# A minibinder against a Clostridium CXXX repeat peptide modification system protein

The binder covers a mostly helical surface of the CXXX repeat peptide modification system protein from Clostridium. Leucines and aromatic side chains form a hydrophobic strip, bordered by lysines and by a loop carrying acidic residues. The 64-residue minibinder lays two helices along this strip.

Target sequence: MHKKILVKIKNEETNIIQNLYDKIYYLKQLESLFNKDEENWFKTKLSQDFDDIDKSISNWWQDITSKYNLDNTIIEKYYLSFEDSTIYLTN

Starting binder: SSEEIQEMFREIQRVLEAIRRLRAALAEEEAAGSGSEEAEEYRRRLEALQRELAQLVEEFIALI

The two are predicted to dock like this:
């Protein structure tokens, strides 16, 4: 895989989106406790929480691409490394 | 904190397991004779646990 360094962002900016992915992880762990057709009210409610997190991640990418002058029409080609807080362009 | 999240996760799991046991007990009671006072008590306890589950889930989401 070929990666091109685009920009190093602040660790605090990385922490924001890393926390959003952590929330997804914990919500999926919570969801896995429930059997199929068990407590359907909860699954409907949880779907809203997943949607809200997805919106927050999307907003984060819009804010970051704007702040660092990156092309926001190709966000799907960007990869953020949590280890070095660096955004790469991937092929 | 991670410890608080894990403790709340375990509490949600305990409440969910209690719900499962009550549903099984209610199902047995209904098969034996619907409308019994015991079935009604199981329904009340089940509803209380479901409210507790909802509250714990809300707190878990706010914590994470």
């Amino acid at each position: 895989m070929h990666k091109k360094i685009l920009v190093k962002i602040k660790n605090e900016e990385t922490n924001i989106i890393q926390n959003l992915y952590d929330k997804i992880y914990y919500l999926k762990q919570l969801e896995s406790l429930f059997n199929k057709d068990e407590e359907n009210w909860f699954k409907t409610k949880l779907s809203q929480d997943f949607d809200d997190i997805d919106k927050s991640i999307s907003n984060w990418w819009q804010d970051i691409t704007s702040k660092y002058n990156l092309d926001n029409t190709i966000i799907e080609k960007y990869y953020l490394s949590f280890e070095d807080s660096t955004i790469y362009l991937t092929n | 904190s991670s410890e608080e999240i894990q403790e709340m996760f375990r509490e949600i799991q305990r409440v969910l397991e209690a719900i499962r046991r009550l549903r099984a007990a209610l199902a047995e009671e209904e098969a034996a004779g619907s409308g019994s006072e015991e079935a009604e008590e199981y329904r009340r306890r089940l509803e209380a646990l479901q409210r507790e589950l909802a509250q714990l889930v809300e707190e878990f989401i706010a914590l994470i």

All structures and shifts in binding described here are computed rather than measured. Each step alters the parent sequence, meaning the best design up to that point.

## The hydrophobic strip and its ends

The first step changes leucine 53 to phenylalanine and isoleucine 64 to serine. The binder's Leu53, on helix 2, rests against target Phe34 and Trp41, while its terminal Ile64 covers target Lys23, Tyr26 and Leu27. Against the parent sequence, this variant loses heavily on predicted affinity and is dropped.

The binder shifts. The new ring also reaches target Phe42, but the serine retains only Lys23, to which it hydrogen-bonds. Crowding in the center or lost hydrophobic cover at the end could be responsible.

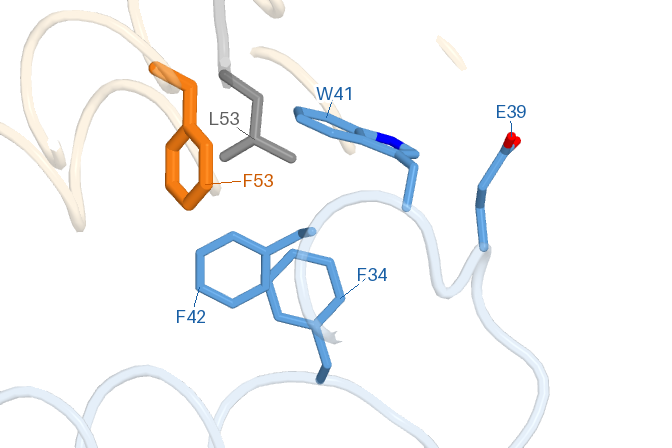
Leucine 53 to phenylalanine, with the old side chain gray, the new one orange, and target Phe34, Glu39, Trp41 and Phe42 blue. Dashes in these pictures mark polar contacts in a single prediction; some don't hold up in repeat predictions, and the text doesn't count them.

The next step changes phenylalanine 9 to histidine and glutamate 58 to aspartate. The phenylalanine, on helix 1, lies against target Gln29 and Leu33, and the glutamate, on helix 2, forms a salt bridge with target Lys45. The pair merits a look, because it improves predicted binding, and both changes enter the parent sequence.

The histidine keeps the same neighbors and adds a hydrogen bond to the Gln29 backbone, while the aspartate preserves the salt bridge. Elsewhere, polar links to target Glu39 disappear. A polar ring may suit this edge of the strip, though neither change can be credited alone.

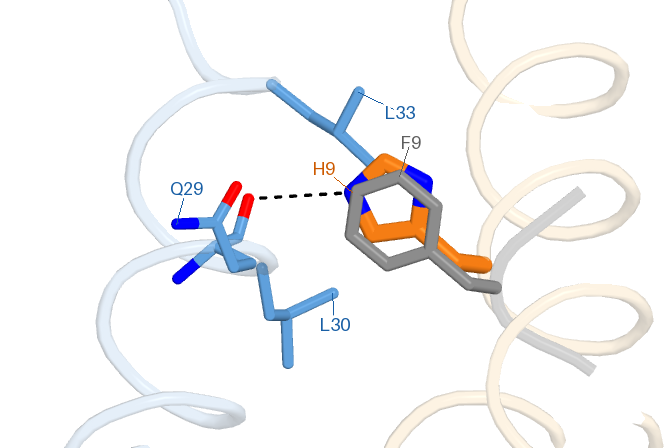
Phenylalanine 9 to histidine, beside target Gln29, Leu30 and Leu33.

## Helix 1 and the acidic loop

Leucine 16 to methionine alters a helix 1 residue that touches target Leu33 and Phe34. The methionine form is predicted to perform worse than the parent sequence. It keeps Phe34 but leaves Leu33 and extends toward target Glu38 and Glu39, probably trading a snug hydrophobic contact for a less suitable charged setting.

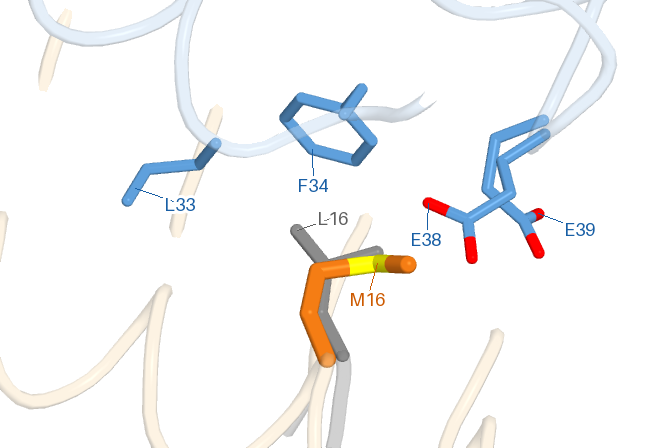
Leucine 16 to methionine, with target Leu33, Phe34, Glu38 and Glu39.

One turn along, the change is arginine 20 to phenylalanine. The arginine hydrogen-bonds to the backbone of target Leu33 and forms a salt bridge with target Glu38. As far as predicted binding goes, this is highly detrimental. The ring leans on target Lys36 and can supply neither polar interaction, which likely explains the loss. The binder's His9 also lets go of target Gln29.

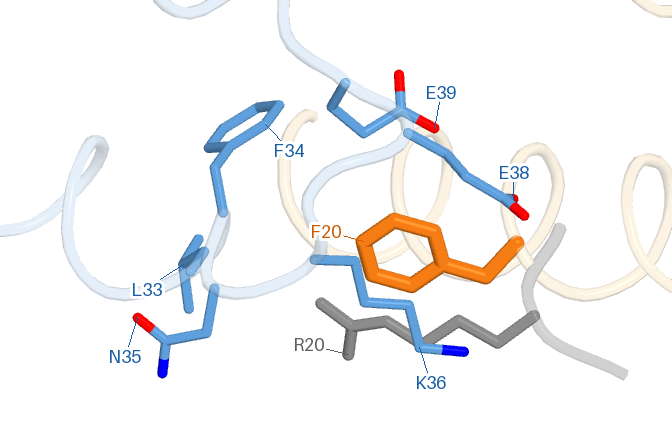
Arginine 20 to phenylalanine, near target Leu33, Lys36 and Glu38.

## Around the target's Tyr26 and Leu33

Glutamine 13 to methionine comes together with isoleucine 61 to phenylalanine. In the parent sequence, the glutamine on helix 1 touches target Leu33, and the isoleucine on helix 2 touches target Asp49. The binder bearing both is expected to engage the target less tightly than the parent does.

The methionine stays on Leu33, and the ring adds target Lys23, Tyr26 and Leu27. However, binder His9 loses target Gln29 and binder Ile12 loses Leu33. The bulky ring may disturb the seating of helix 1, although its effect is not isolated.

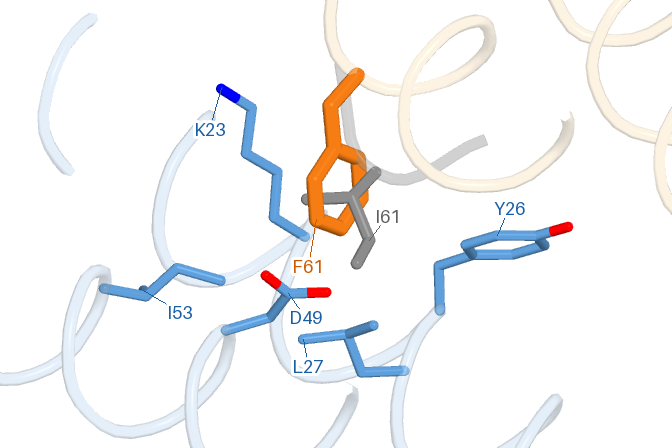
Isoleucine 61 to phenylalanine, with the old binder laid onto the new pose, among target Lys23, Tyr26, Leu27 and Asp49.

Glutamine 13 to serine shortens the side chain that meets target Leu33. Against the parent sequence, the variant ties on predicted affinity and is not adopted. Serine still reaches Leu33, suggesting that this contact does not need glutamine's length.

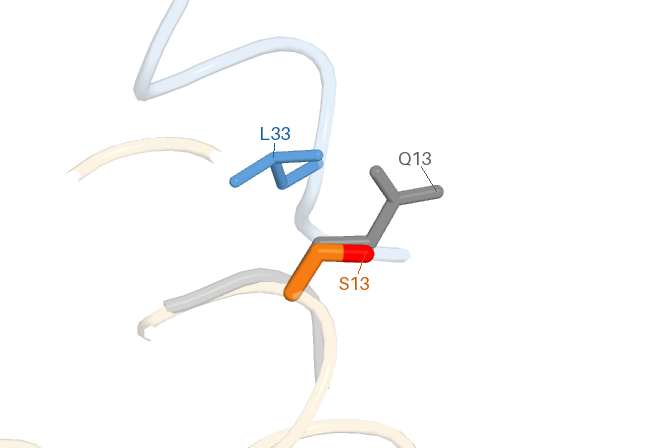
Glutamine 13 to serine, next to target Leu33.

Glutamine 13 to leucine makes the same contact hydrophobic. It is informative because it leaves computed binding about where it was, so the parent stands. Leucine also sits against target Leu33, while binder His9 loses some contact with target Gln29. The site may be too exposed to reward a greasier side chain.

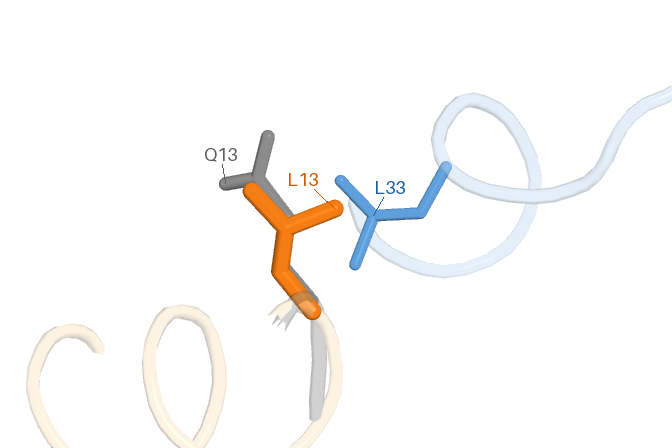
Glutamine 13 to leucine, next to target Leu33.

Isoleucine 5 to glutamine is paired with glutamine 13 to histidine. The original helix 1 residues touch target Tyr26 and Leu33, respectively. In the prediction, this form performs worse than the parent sequence.

The new glutamine only grazes Tyr26, the new histidine finds no lasting partner, and binder His9 loses its hydrogen bond to the target backbone. Thinner contact along helix 1 is a plausible cause, and either change could contribute.

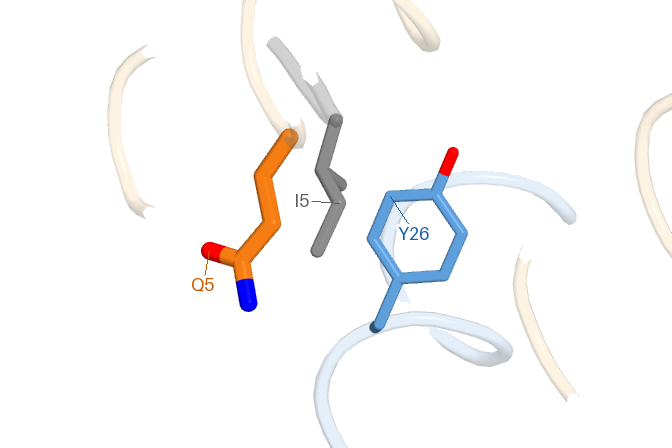
Isoleucine 5 to glutamine, beside target Tyr26.

## The center and its rim

Leucine 16 to tyrosine puts a ring where leucine meets target Leu33 and Phe34. For predicted binding the change is neutral, and leucine stays. Tyrosine keeps both neighbors and hydrogen-bonds to target Glu39 and the Asn35 backbone, but binder Arg20 loses its bond to the Leu33 backbone. The gains and the loss may cancel. Retaining Leu33 could be why tyrosine is tolerated where methionine is not.

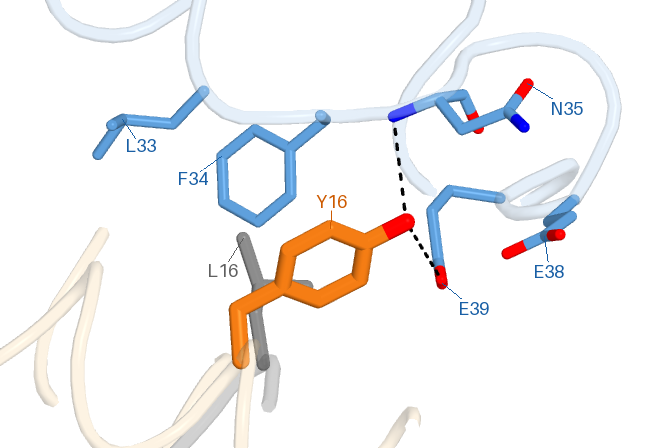
Leucine 16 to tyrosine, with target Leu33, Phe34, Asn35 and Glu39.

The next step changes isoleucine 12 to lysine and leucine 53 to valine. From helix 1, the isoleucine contacts target Leu30 and Leu33, and from helix 2 the leucine contacts target Phe34 and Trp41. The resulting binder is modelled to engage the target far less tightly than the parent does.

The binder repositions, with the lysine lying along target Tyr26 and Leu30 and hydrogen-bonding to Gln29, and the valine meeting Leu30 and Phe42. A charge in the hydrophobic center and a shorter side chain at the aromatic cluster are both plausible liabilities.

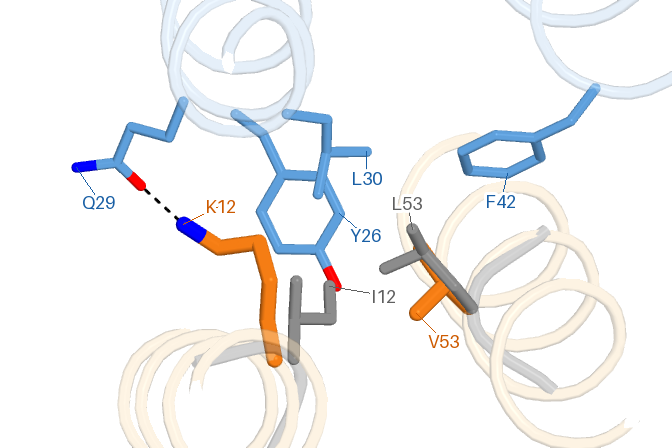
Isoleucine 12 to lysine and leucine 53 to valine, with the old binder laid onto the new pose, near target Tyr26, Gln29, Leu30 and Phe42.

Glutamine 6 to alanine trims a helix 1 residue that has no persistent contact with the target. The variant ties with the parent sequence on computed affinity and is not kept. Alanine likewise stays clear of the target, as fits a position outside the interface.

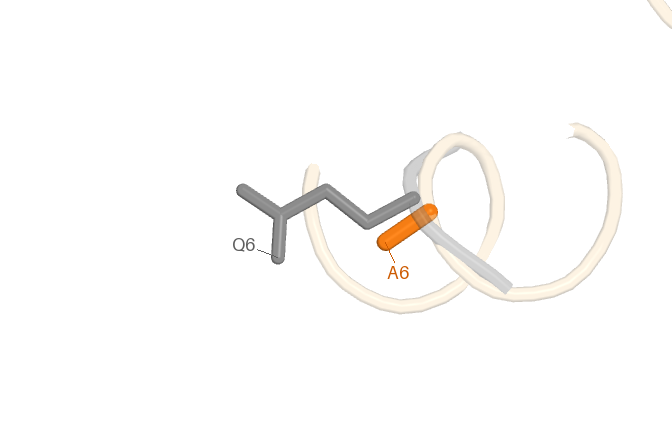
Glutamine 6 to alanine, with no target residue close enough to draw.

Arginine 20 to tryptophan replaces the side chain that links the target's Leu33 backbone and Glu38. This change deserves attention because it severely impairs predicted binding. The indole merely brushes those residues, and binder Leu53 and Val57 lose target Trp41. Bulk and a neutral hydrogen-bond donor apparently cannot stand in for arginine's charged tip.

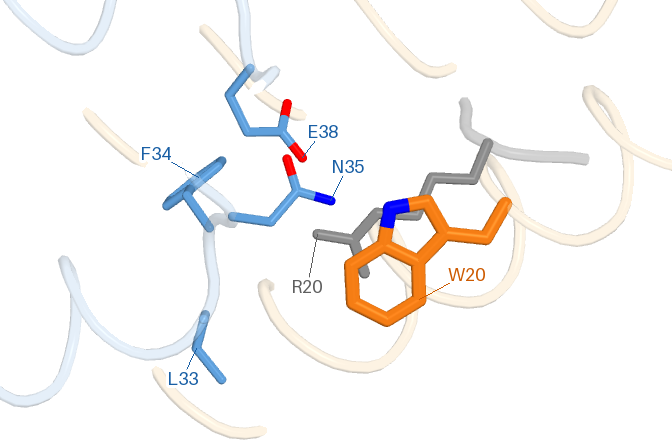
Arginine 20 to tryptophan, with target Leu33, Phe34, Asn35 and Glu38.

Arginine 20 to asparagine offers those same partners a short, polar side chain. This form is predicted to perform far worse than the parent sequence. Asparagine scarcely reaches target Glu38, and both the salt bridge and the backbone bond vanish. Together with the aromatic replacements, this suggests that the site needs reach and positive charge.

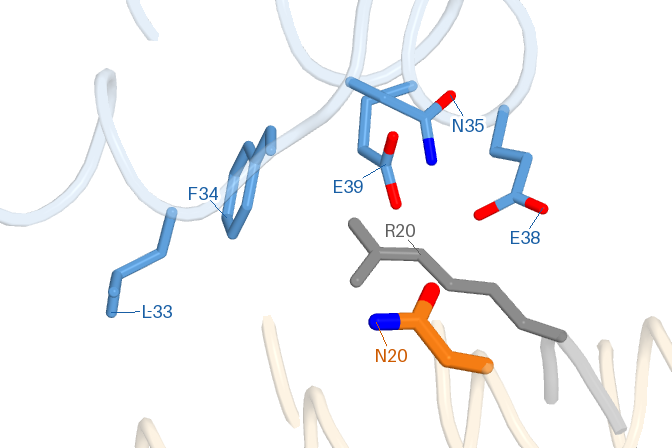
Arginine 20 to asparagine, with target Leu33, Asn35, Glu38 and Glu39.

## From the target's Tyr26 to its loop

Phenylalanine 60 to isoleucine alters a residue late in helix 2 that rests on target Tyr26 and Leu30. As far as predicted binding goes, the change is beneficial, and it joins His9 and Asp58 in the parent sequence.

Isoleucine touches only Tyr26. Binder His9 now lies against that tyrosine and hydrogen-bonds to it, giving up target Leu33 and its bond to the Gln29 backbone. Binder Ile5 leaves Tyr26, and binder Arg23 regains a salt bridge with target Glu39. The smaller side chain may help by letting its neighbors settle differently around the tyrosine.

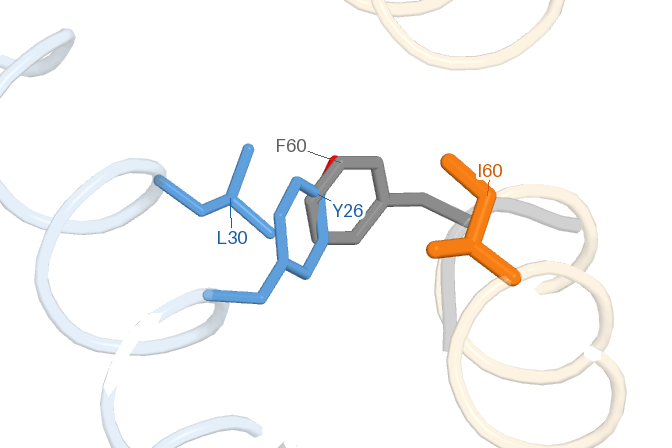
Phenylalanine 60 to isoleucine, beside target Tyr26 and Leu30.

Leucine 16 to glutamate is combined with arginine 20 to glutamate. The leucine covers target Leu33 and Phe34, while the arginine holds the Leu33 backbone and Glu38. With both changes, the binder is expected to engage the target much less tightly than the parent does.

Both glutamates sit near target Asp37, although the one at position 16 still touches Phe34. Repulsion from the acidic loop probably compounds the loss of arginine, whose replacement alone is costly in earlier steps.

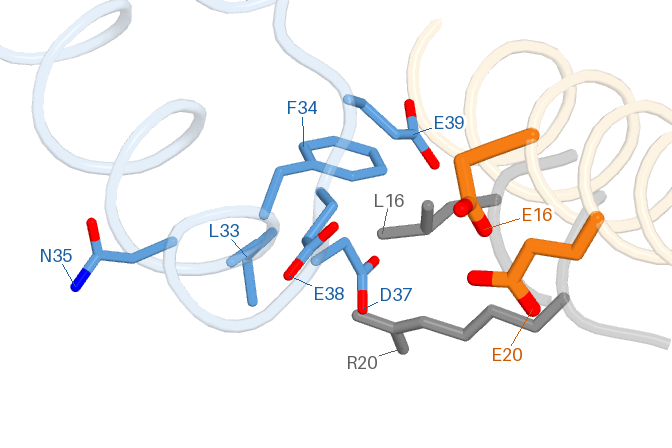
Leucine 16 to glutamate and arginine 20 to glutamate, facing target Leu33, Phe34, Asp37 and Glu38.

Glutamine 13 to asparagine shortens a residue that now only skims target Leu33. Against the parent sequence, the variant loses on predicted affinity. Asparagine makes the same faint contact, so the local picture does not explain the result. The cost may be indirect: binder Ile12 and Leu16 lose target Leu30 and Leu33, respectively, and binder Arg20 switches from target Glu38 to Glu39.

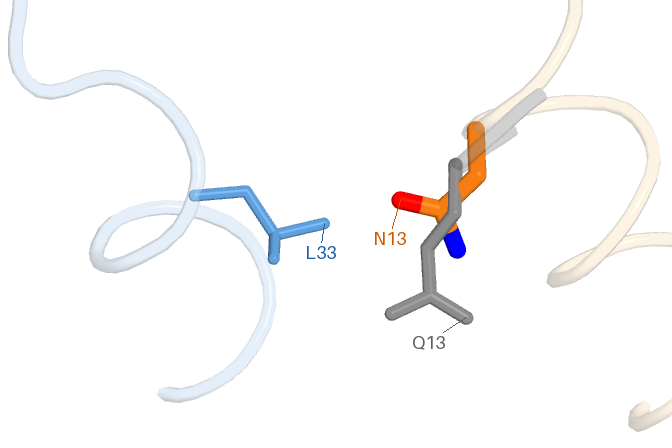
Glutamine 13 to asparagine, next to target Leu33.

Glutamine 13 to methionine, this time alone, alters the same light contact with target Leu33. It is notable for leaving predicted binding essentially unmoved, and glutamine stays. Methionine makes fuller contact with Leu33, but binder Ile12 and Val57 lose target Leu30, perhaps offsetting the gain. This hints that phenylalanine at binder position 61 is the costly half of the earlier pair, although the parent sequence differs.

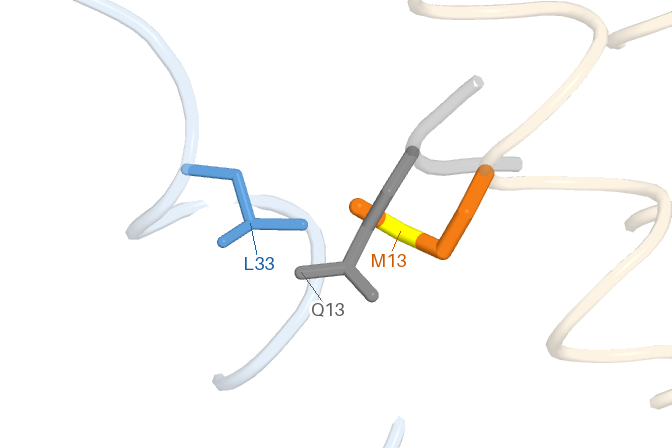
Glutamine 13 to methionine, next to target Leu33.

Histidine 9 to tyrosine enlarges a ring that touches target Tyr26 and Gln29 and hydrogen-bonds to the former. The tyrosine form is predicted to perform far worse than the parent sequence.

The new ring bonds to the Tyr26 backbone instead and extends to target Leu30. Binder Ile5 returns to Tyr26, while binder Ile60 loses it. The larger ring probably disrupts the arrangement around the target's tyrosine, though the contacts hardly explain so large a loss.

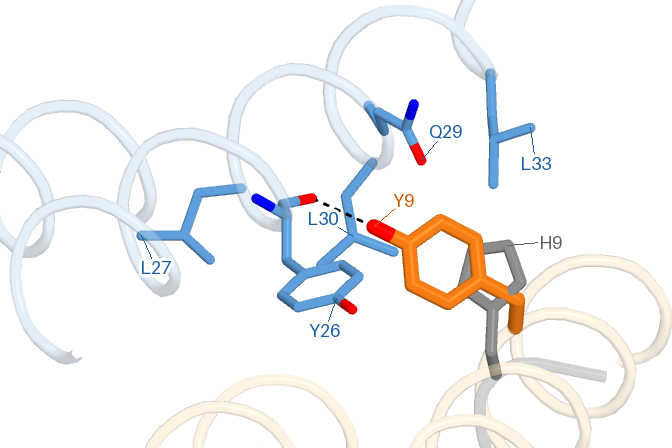
Histidine 9 to tyrosine, among target Tyr26, Gln29, Leu30 and Leu33.

## The whole interface

The best design carries phenylalanine 9 to histidine, glutamate 58 to aspartate and phenylalanine 60 to isoleucine. It is predicted to bind far better than the starting design, and its interface is modelled with confidence.

Final binder: SSEEIQEMHREIQRVLEAIRRLRAALAEEEAAGSGSEEAEEYRRRLEALQRELAQLVDEIIALI

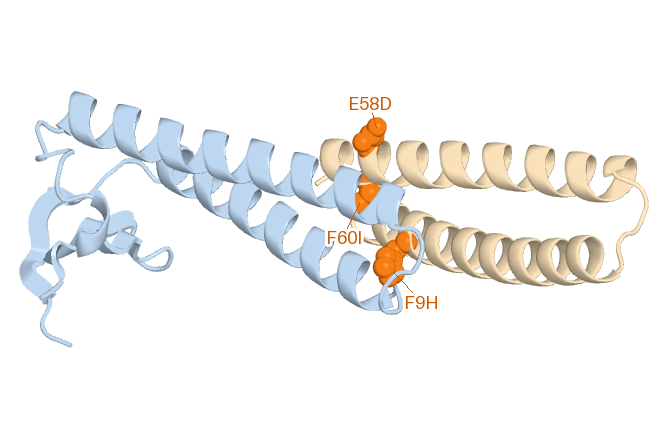
The final complex, with the target pale blue, the binder pale orange, and side chains that differ from the start as orange spheres.

The predictions favor an aliphatic center, with binder Ile12, Leu16, Leu53 and Val57 covering target Leu30, Leu33, Phe34, Trp41 and Phe42. Tyrosine is also tolerated at position 16. Around target Tyr26, they favor a compact polar ring at binder position 9 and isoleucine at 60, with Ile61 and Ile64 covering the end of the strip.

At the rim, the clearest preference is for binder Arg20, long and positive enough to join the target's Leu33 backbone and Glu38. Binder Arg23 and Gln50 meet target Glu39, and binder Asp58 pairs with target Lys45 despite the nearby Asp49, though none of these is tested alone. Binder positions 6 and 13 offer no predicted gain among the changes tried.

The predictions argue against replacing the binder's Arg20, facing the acidic loop with acids, or using tyrosine at 9, asparagine at 13 or methionine at 16. Less certainly, since the evidence comes from paired changes, they also disfavor a charge at 12, resizing 53, an aromatic ring at 61, and polar side chains at 5 or 64.